# Designing a minibinder for a phage repressor domain

The patch this binder covers mixes acidic side chains, a few arginines and a small greasy area around exposed leucines. Parts of it lie on helices and parts on the loops beside them, where the target's backbone is within reach of a partner's side chains.

The target is a bacteriophage CI repressor helix-turn-helix domain-containing protein from Pseudomonadota; such domains are best known for binding DNA. The binder is a 93-residue minibinder. The structures here are computer predictions and the outcomes are scored from their interfaces, so nothing has been measured.

Target sequence: MKPNQISLPLEVRPEEVMRKQSLGSAIELCAELGGYALDKTLQQELEVDKAQFSRWQSGTEGIVWPKFVRLMELCGNDAPLLWMLHQRGYDLHSIRRRETETERENRLLREENAALRRVLSGAATA

Starting binder sequence: SELEPISPEMRNRAFNLVDPLAARVLRERGIEVAEEDGKPLFTDDQLKLGYAARRRIRKLDVRFPPGMSLEEKEAQLARRIIEILREILAEAQ

Backbone model:
Amino acid sequence: MKPNQISLPLEVRPEEVMRKQSLGSAIELCAELGGYALDKTLQQELEVDKAQFSRWQSGTEGIVWPKFVRLMELCGNDAPLLWMLHQRGYDLHSIRRRETETERENRLLREENAALRRVLSGAATA
Amino acid sequence: SELEPISPEMRNRAFNLVDPLAARVLRERGIEVAEEDGKPLFTDDQLKLGYAARRRIRKLDVRFPPGMSLEEKEAQLARRIIEILREILAEAQ
Repeated sequence: MKPNQISLPLEVRPEEVMRKQSLGSAIELCAELGGYALDKTLQQELEVDKAQFSRWQSGTEGIVWPKFVRLMELCGNDAPLLWMLHQRGYDLHSIRRRETETERENRLLREENAALRRVLSGAATA
Repeated sequence: SELEPISPEMRNRAFNLVDPLAARVLRERGIEVAEEDGKPLFTDDQLKLGYAARRRIRKLDVRFPPGMSLEEKEAQLARRIIEILREILAEAQ
């Protein structure tokens, strides 16, 4: 079992992401959706100071991958990642999270149940 | 016997209630909220209500009796979120 699978993720509206003009503004959206409002608590948990965080927001410094992942985990959403995908031409309405093994098993069971109900409906009507 | 603090999962469930409840609260005040595919489509100004509510939800100190069901916890959170949304709008008046 994969540890620390993200809890129920926050819904991120594609139109909110697509309106952002920079990675820094998408980072701001990530924090807003997570309820941090770019406050001191988020900076402390990321182990960065105000100046470095400001440089990420302005784009004068790139955020490194471990901090980027930590940001999205703390805020509970993937808004900056989705913004990057949008910038690379991906359709955000088509992007789906990978099913967990449990979710896959539940889907297959539901499909099997639906098929059996169709069979039984045919028998009942015949 | 100890009250159960809000878990990260329950906080995220609360965050996901914000948009539908914000649309409801705005409509109760006669403010039109557009829809797309059965979900609220907020203006930029309307989105700020949800952002403000989320900041208050992040700092919310809600405790639950042991054994309270997920459904009961969500209902309690929904009532608190409606109160928060109404407070934010009242303060903007």

The binder's first helix reaches the target through Asn12, Phe15, Asn16 and Asp19, near the target's Leu8 to Arg13. A loop around Leu41 sits by target Glu15. The second helix brings Asp44, Leu47, Tyr51, Arg54, Arg55 and Arg58 to target residues from Glu16 to Ala37. Each step below changes one or two residues of the parent, meaning the best design so far.

## 1. Asn12Arg + Glu36Val

Problem: On the binder's first helix, Asn12 hydrogen-bonds through its side chain to the backbone of target Leu8 and rests against Leu10. Glu36, in the loop, has no steady contact. Is the variant predicted to bind more tightly or more loosely than the starting design?

Solution: More tightly, by prediction, so both substitutions carry forward. Arg12 now reaches target Ser7 and the backbone of Gly76, while Val36 lightly touches Glu15. Removing an acid near acidic Glu15 may help, but the two effects cannot be separated.

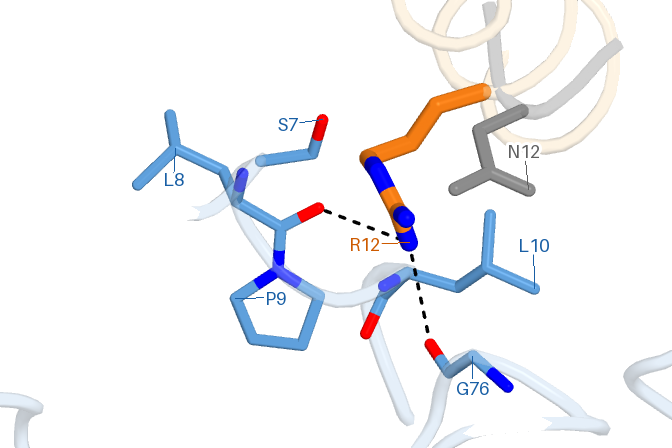
Asn12Arg near target residues Ser7, Leu8, Pro9, Leu10 and Gly76, with the old side chain in gray, the new one in orange and the target in blue. These views use one predicted model apiece and draw its polar contacts as dashes; only those that persist from model to model count as bonds in the text.

## 2. Glu9Asp + Thr43Ser

Problem: Neither Glu9, on the first helix, nor Thr43, in the loop, holds a steady contact with the target. Better, worse or a tie?

Solution: A predicted tie, so the parent stays. Asp9 grazes target Ser7 and Leu8, and Ser43 still finds no steady partner. Both swaps keep the chemistry close to what it was, which probably explains the small effect.

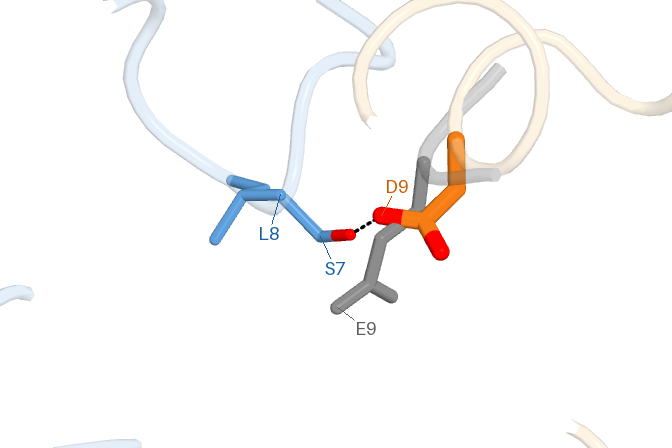
Glu9Asp near target residues Ser7 and Leu8.

## 3. Arg58Ser

Problem: Arg58, on the second helix, does several jobs. Its side chain hydrogen-bonds to the backbone of target Gly35, lies against Gly35 and Tyr36, and forms a salt bridge with Asp39. Does serine strengthen the predicted binding?

Solution: No, binding is predicted to become far weaker, and the parent stays. The model does not place Ser58 reliably, so its contacts can't be read. Still, serine is short and uncharged, and likely cannot replace the salt bridge to Asp39.

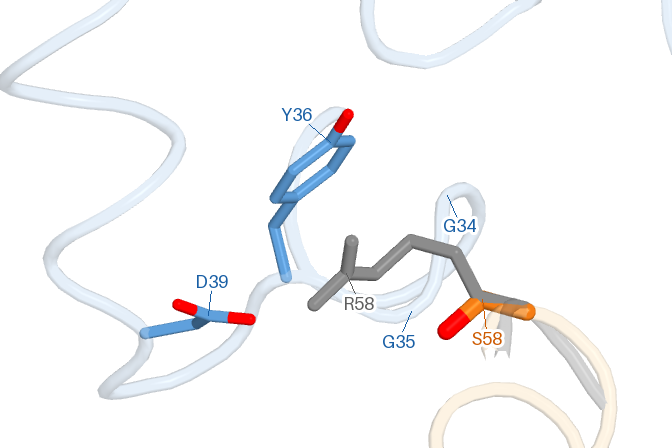
Arg58Ser near target residues Gly34, Gly35, Tyr36 and Asp39, with the variant laid onto the earlier design's pose.

## 4. Leu41Phe + Phe42Leu

Problem: These loop neighbours trade side chains. Leu41 sits against target Glu15, while Phe42 hydrogen-bonds to Arg19 through its own backbone. What is the likely consequence for target engagement?

Solution: Probably weaker engagement, so the parent stays. Phe41 keeps Glu15, but Leu42 only grazes Arg13 and its bond to Arg19 is gone. The whole pose shifts, and binder Arg13 ends up near target Arg110, where like charges should repel. The pair does not show which substitution matters.

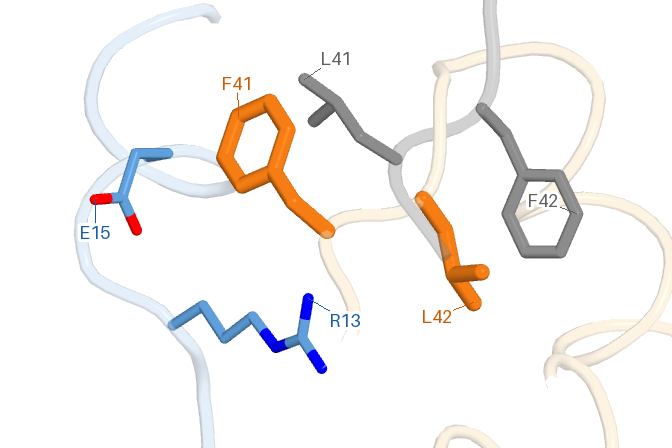
Leu41Phe and Phe42Leu near target residues Arg13 and Glu15.

## 5. Lys39Arg + Leu41Phe

Problem: Lys39, in the loop, lies along target Arg13, and Leu41 again covers Glu15. True or false: with both changed, the binder is no longer predicted to bind as well as the parent?

Solution: True, it is predicted to bind less well, and the parent stays. Arg39 still lies along target Arg13, one positive charge beside another, and Phe41 still covers Glu15. Binder Arg13 again comes close to target Arg110. That extra repulsion may contribute, though the pair leaves the cause open.

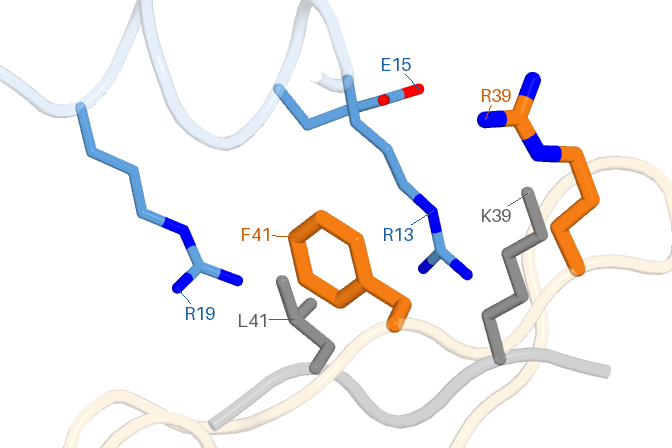
Lys39Arg and Leu41Phe near target residues Arg13, Glu15 and Arg19.

## 6. Leu41Phe

Problem: Here the loop substitution stands alone, replacing the leucine that rests on target Glu15. Is the predicted binding tighter or looser than the parent's?

Solution: Looser, according to the model, so Leu41 stays. Phe41 touches both Glu15 and Arg19, so the loss does not come from missing contacts here. The larger aromatic ring may simply suit this spot poorly, and binder Arg13 once more sits near target Arg110.

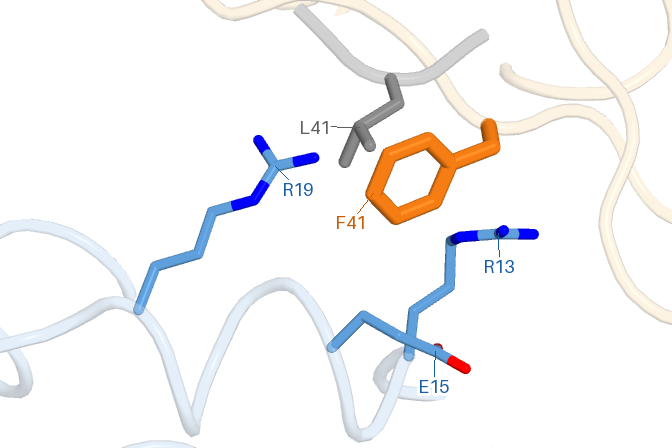
Leu41Phe near target residues Arg13, Glu15 and Arg19.

## 7. Arg12Val

Problem: Arg12, on the first helix, touches target Ser7 and hydrogen-bonds to the backbone of Gly76. Valine would give up both the charge and the reach. Better, worse or a tie?

Solution: Better, by prediction, and Val12 joins the parent. It settles against target Leu8 and Leu10, while binder Arg55 loses its contact with Ala37. A compact greasy side chain probably matches the two leucines better than a long charged one.

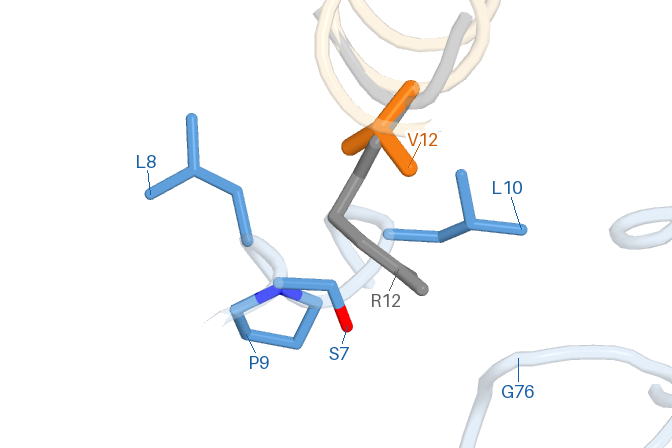
Arg12Val near target residues Ser7, Leu8, Pro9, Leu10 and Gly76.

## 8. Val12Arg + Phe42Leu

Problem: Val12 now covers target Leu8 and Leu10, and Phe42 holds Arg19 through its backbone. Does this pair strengthen the predicted binding?

Solution: No, the prediction is weaker binding, and the parent stays. Arg12 gains salt bridges with target Glu11 and Glu103 but also nears Arg97, a like charge. Leu42 keeps the backbone bond to Arg19. The pose shifts, Phe15 leaves Leu10, and Asn16 loses Glu11. The new salt bridges apparently do not repay those losses.

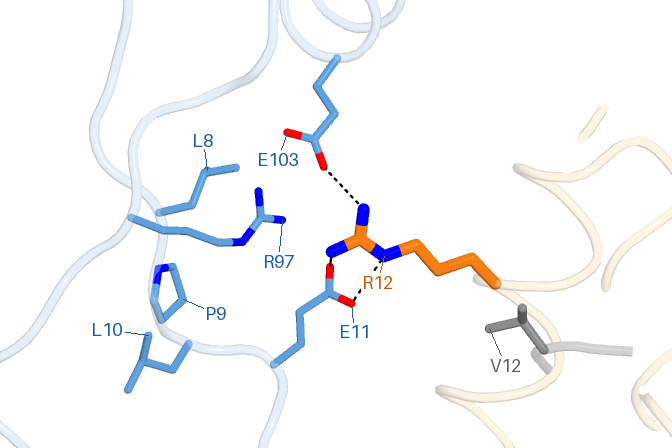
Val12Arg near target residues Leu8, Pro9, Leu10, Glu11, Arg97 and Glu103.

## 9. Phe42Leu + Leu47Met

Problem: Phe42 makes its backbone bond to target Arg19, and Leu47, on the second helix, lies against Glu16. What might changing both do to target engagement?

Solution: Probably stronger engagement, so both substitutions carry forward. Leu42 and Met47 keep the old contacts. Nearby, binder Asp44 now rests on Arg19 and forms a salt bridge with Lys20, and Val36 gains a backbone bond to Arg13. The added charge pairing may explain the gain, but credit cannot be split between the two.

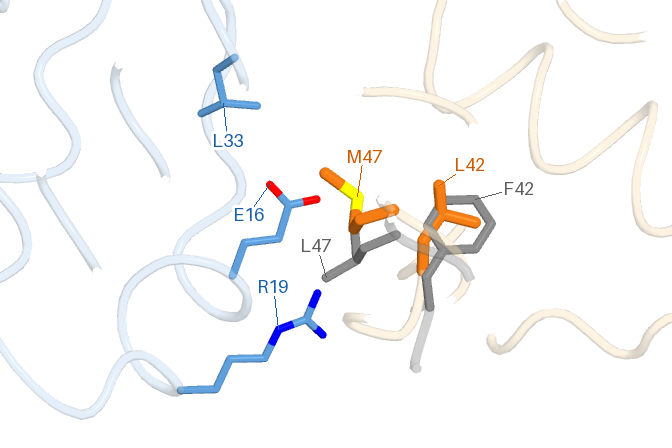
Leu47Met and Phe42Leu near target residues Glu16, Arg19 and Leu33.

## 10. Phe15Leu + Leu41Phe

Problem: Phe15, on the first helix, covers target Leu10, Leu33 and Gly34. Leu41 touches Arg13 and Glu15. True or false: with this pair, the binder is no longer expected to bind as well as the parent?

Solution: True, and the predicted loss is large, so the parent stays. Leu15 keeps only Leu10, while Phe41 trades Arg13 for Arg19. A smaller side chain at 15 probably covers less of the greasy patch, but its share of the loss is unclear.

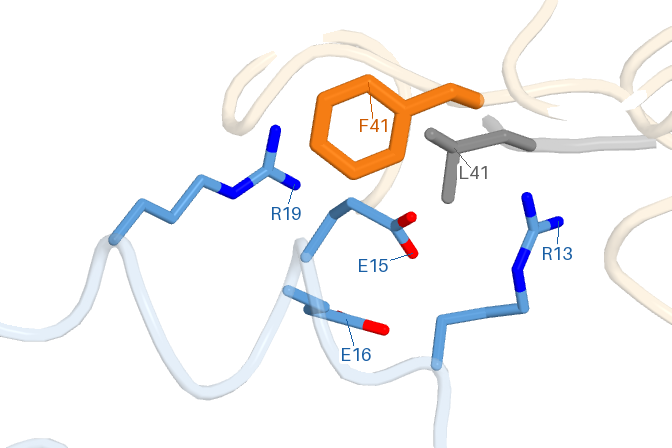
Leu41Phe near target residues Arg13, Glu15, Glu16 and Arg19.

## 11. Asn16Ala

Problem: Asn16, on the first helix, rests on target Glu11 and hydrogen-bonds to its backbone. Does alanine make the predicted binding tighter or looser?

Solution: Looser, in the model's view, so Asn16 stays. Ala16 has no steady contact, and neighbouring Val12 loses Leu10. Alanine's side chain cannot form hydrogen bonds, which likely accounts for much of the drop.

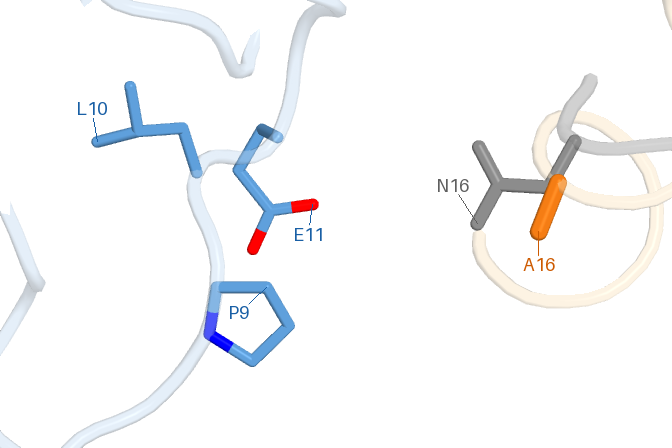
Asn16Ala near target residues Pro9, Leu10 and Glu11.

## 12. Val12Arg + Leu41Phe

Problem: Val12 covers target Leu8 and Leu10, and Leu41 covers Arg13 and Glu15. Would this pair be better, worse or a tie?

Solution: Much worse, by prediction, and the parent stays. Neither new side chain is placed reliably, so the contacts offer no explanation. Losing valine's greasy fit against the leucines is one plausible factor.

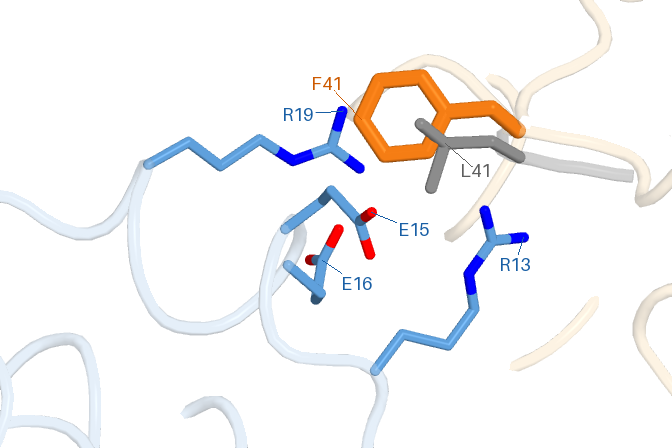
Leu41Phe near target residues Arg13, Glu15, Glu16 and Arg19.

## 13. Leu42Phe + Met47Arg

Problem: Leu42 bonds to target Arg19 through its backbone, and Met47 lies against Glu16. Does putting phenylalanine and arginine here strengthen the predicted binding?

Solution: No, it is predicted to become far weaker, and the parent stays. Phe42 keeps its backbone bond. Arg47 gains a salt bridge with Glu16 but crowds Arg19, a like charge, and binder Asp44 no longer rests on Arg19. That repulsion may outweigh the new bridge, though the pair blurs the cause.

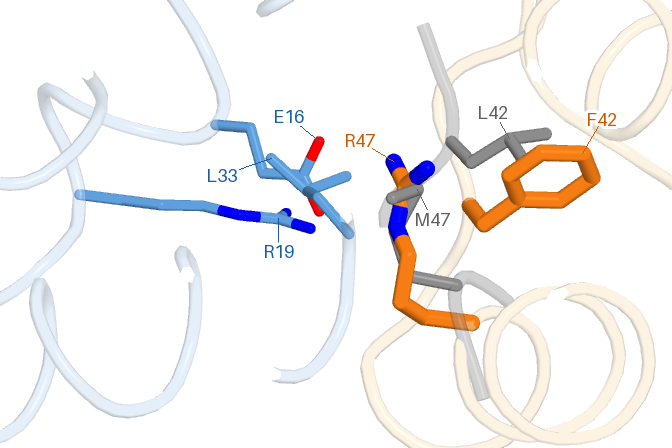
Met47Arg and Leu42Phe near target residues Glu16, Arg19 and Leu33.

## 14. Leu41Phe

Problem: The single loop substitution returns in a changed parent, where Leu41 touches both target Arg13 and Glu15. What is its likely effect on engagement?

Solution: Probably much weaker engagement, so Leu41 stays. Phe41 holds Glu15 and picks up Arg19 but gives up Arg13. As before, the ring's extra bulk may be the trouble; the contacts alone do not account for so large a drop.

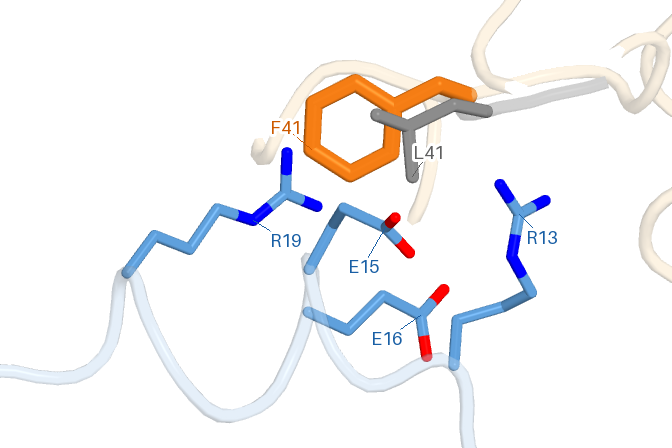
Leu41Phe near target residues Arg13, Glu15, Glu16 and Arg19.

## 15. Val12Arg + Thr43Ser

Problem: Val12 covers target Leu8 and Leu10, while Thr43 only brushes Arg19. True or false: with both changed, the binder should no longer bind as well as the parent?

Solution: True, the prediction is weaker binding, and the parent stays. Arg12 merely grazes Glu103, and Ser43 brushes Arg19 as threonine did. Phe15 also loses Leu10 and Leu33. A charged side chain probably serves this greasy patch poorly.

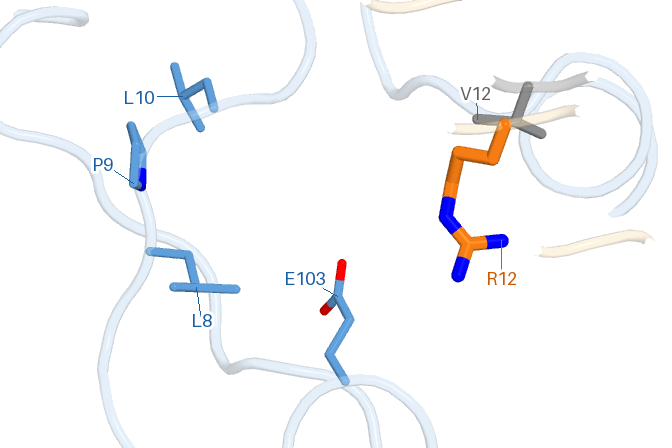
Val12Arg near target residues Leu8, Pro9, Leu10 and Glu103.

## 16. Val12Phe + Asn16His

Problem: Val12 sits on target Leu8 and Leu10, and Asn16 hydrogen-bonds to the backbone of Glu11. Do these two larger rings give tighter or looser predicted binding?

Solution: Far looser, by prediction, so the parent stays. Phe12 turns to Cys75 and Gly76. His16 still touches Glu11 but loses the hydrogen bond, and Phe15 leaves Leu10 and Leu33. Phenylalanine is greasy too, so size may be the problem at 12, though the pair hides each share.

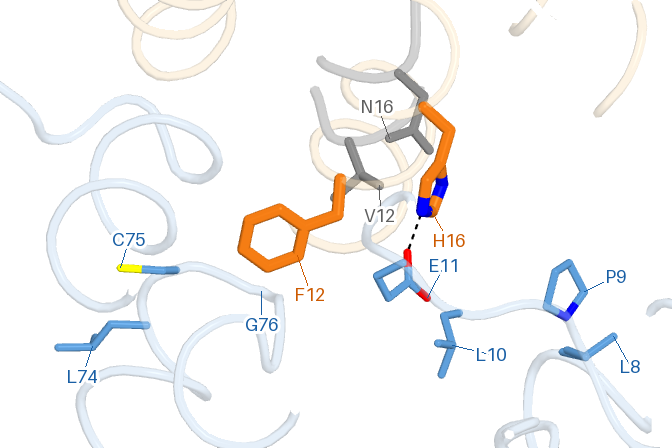
Val12Phe and Asn16His near target residues Leu8, Pro9, Leu10, Glu11, Leu74, Cys75 and Gly76.

## 17. Lys39Arg

Problem: Lys39, in the loop, only brushes target Arg13. With arginine there instead, is the design better, worse or a tie?

Solution: A tie, as far as the prediction can tell, and the parent stays. Arg39 lies more fully along Arg13, but both carry positive charge, so the added contact probably brings little benefit.

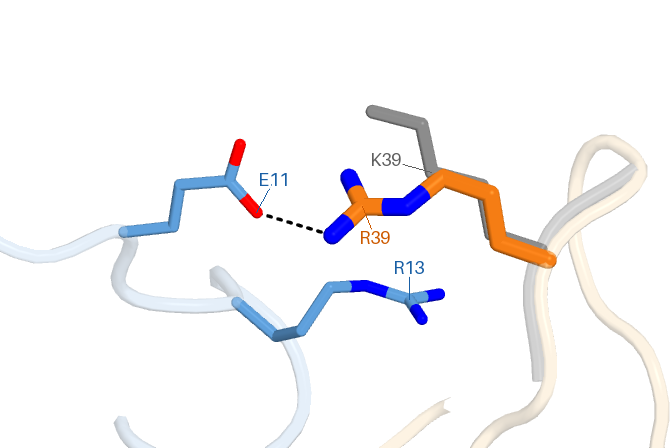
Lys39Arg near target residues Glu11 and Arg13.

## The final design

The best design carries Asn12Val, Glu36Val, Phe42Leu and Leu47Met, and is predicted to bind far better than the start.

Final binder sequence: SELEPISPEMRVRAFNLVDPLAARVLRERGIEVAEVDGKPLLTDDQMKLGYAARRRIRKLDVRFPPGMSLEEKEAQLARRIIEILREILAEAQ

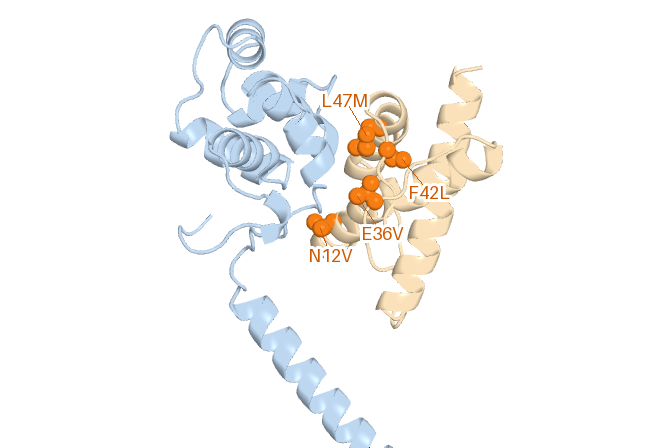
The whole final complex, with the target in pale blue, the binder in pale orange and the side chains that differ from the start shown as orange spheres.

## What this target wants from a binder

The predictions favor a small greasy side chain at binder position 12, against target Leu8 and Leu10. Valine beats arginine there in a direct swap, and every later variant without it fares worse, though always alongside a second substitution. Phe15 covers the same patch and looks worth keeping, but it is never tested alone.

Position 16 wants a polar side chain that can bond to the backbone of Glu11, as asparagine does. Position 58 wants a long, positively charged one that reaches Gly35, Tyr36 and Asp39. Losing Arg58 is among the costliest single changes.

At position 41, the predictions favor leucine over phenylalanine, alone or in company. Leu42 and Met47 work well as a pair, with neither proven separately. Nearby, Asp44 answers the target's Arg19 and Lys20. Position 39 tolerates either lysine or arginine.

What to avoid is bulk at 41, and probably at 12, along with positive charge placed near the target's own arginines. A new salt bridge is no guarantee of a better design if the greasy contacts around it are lost.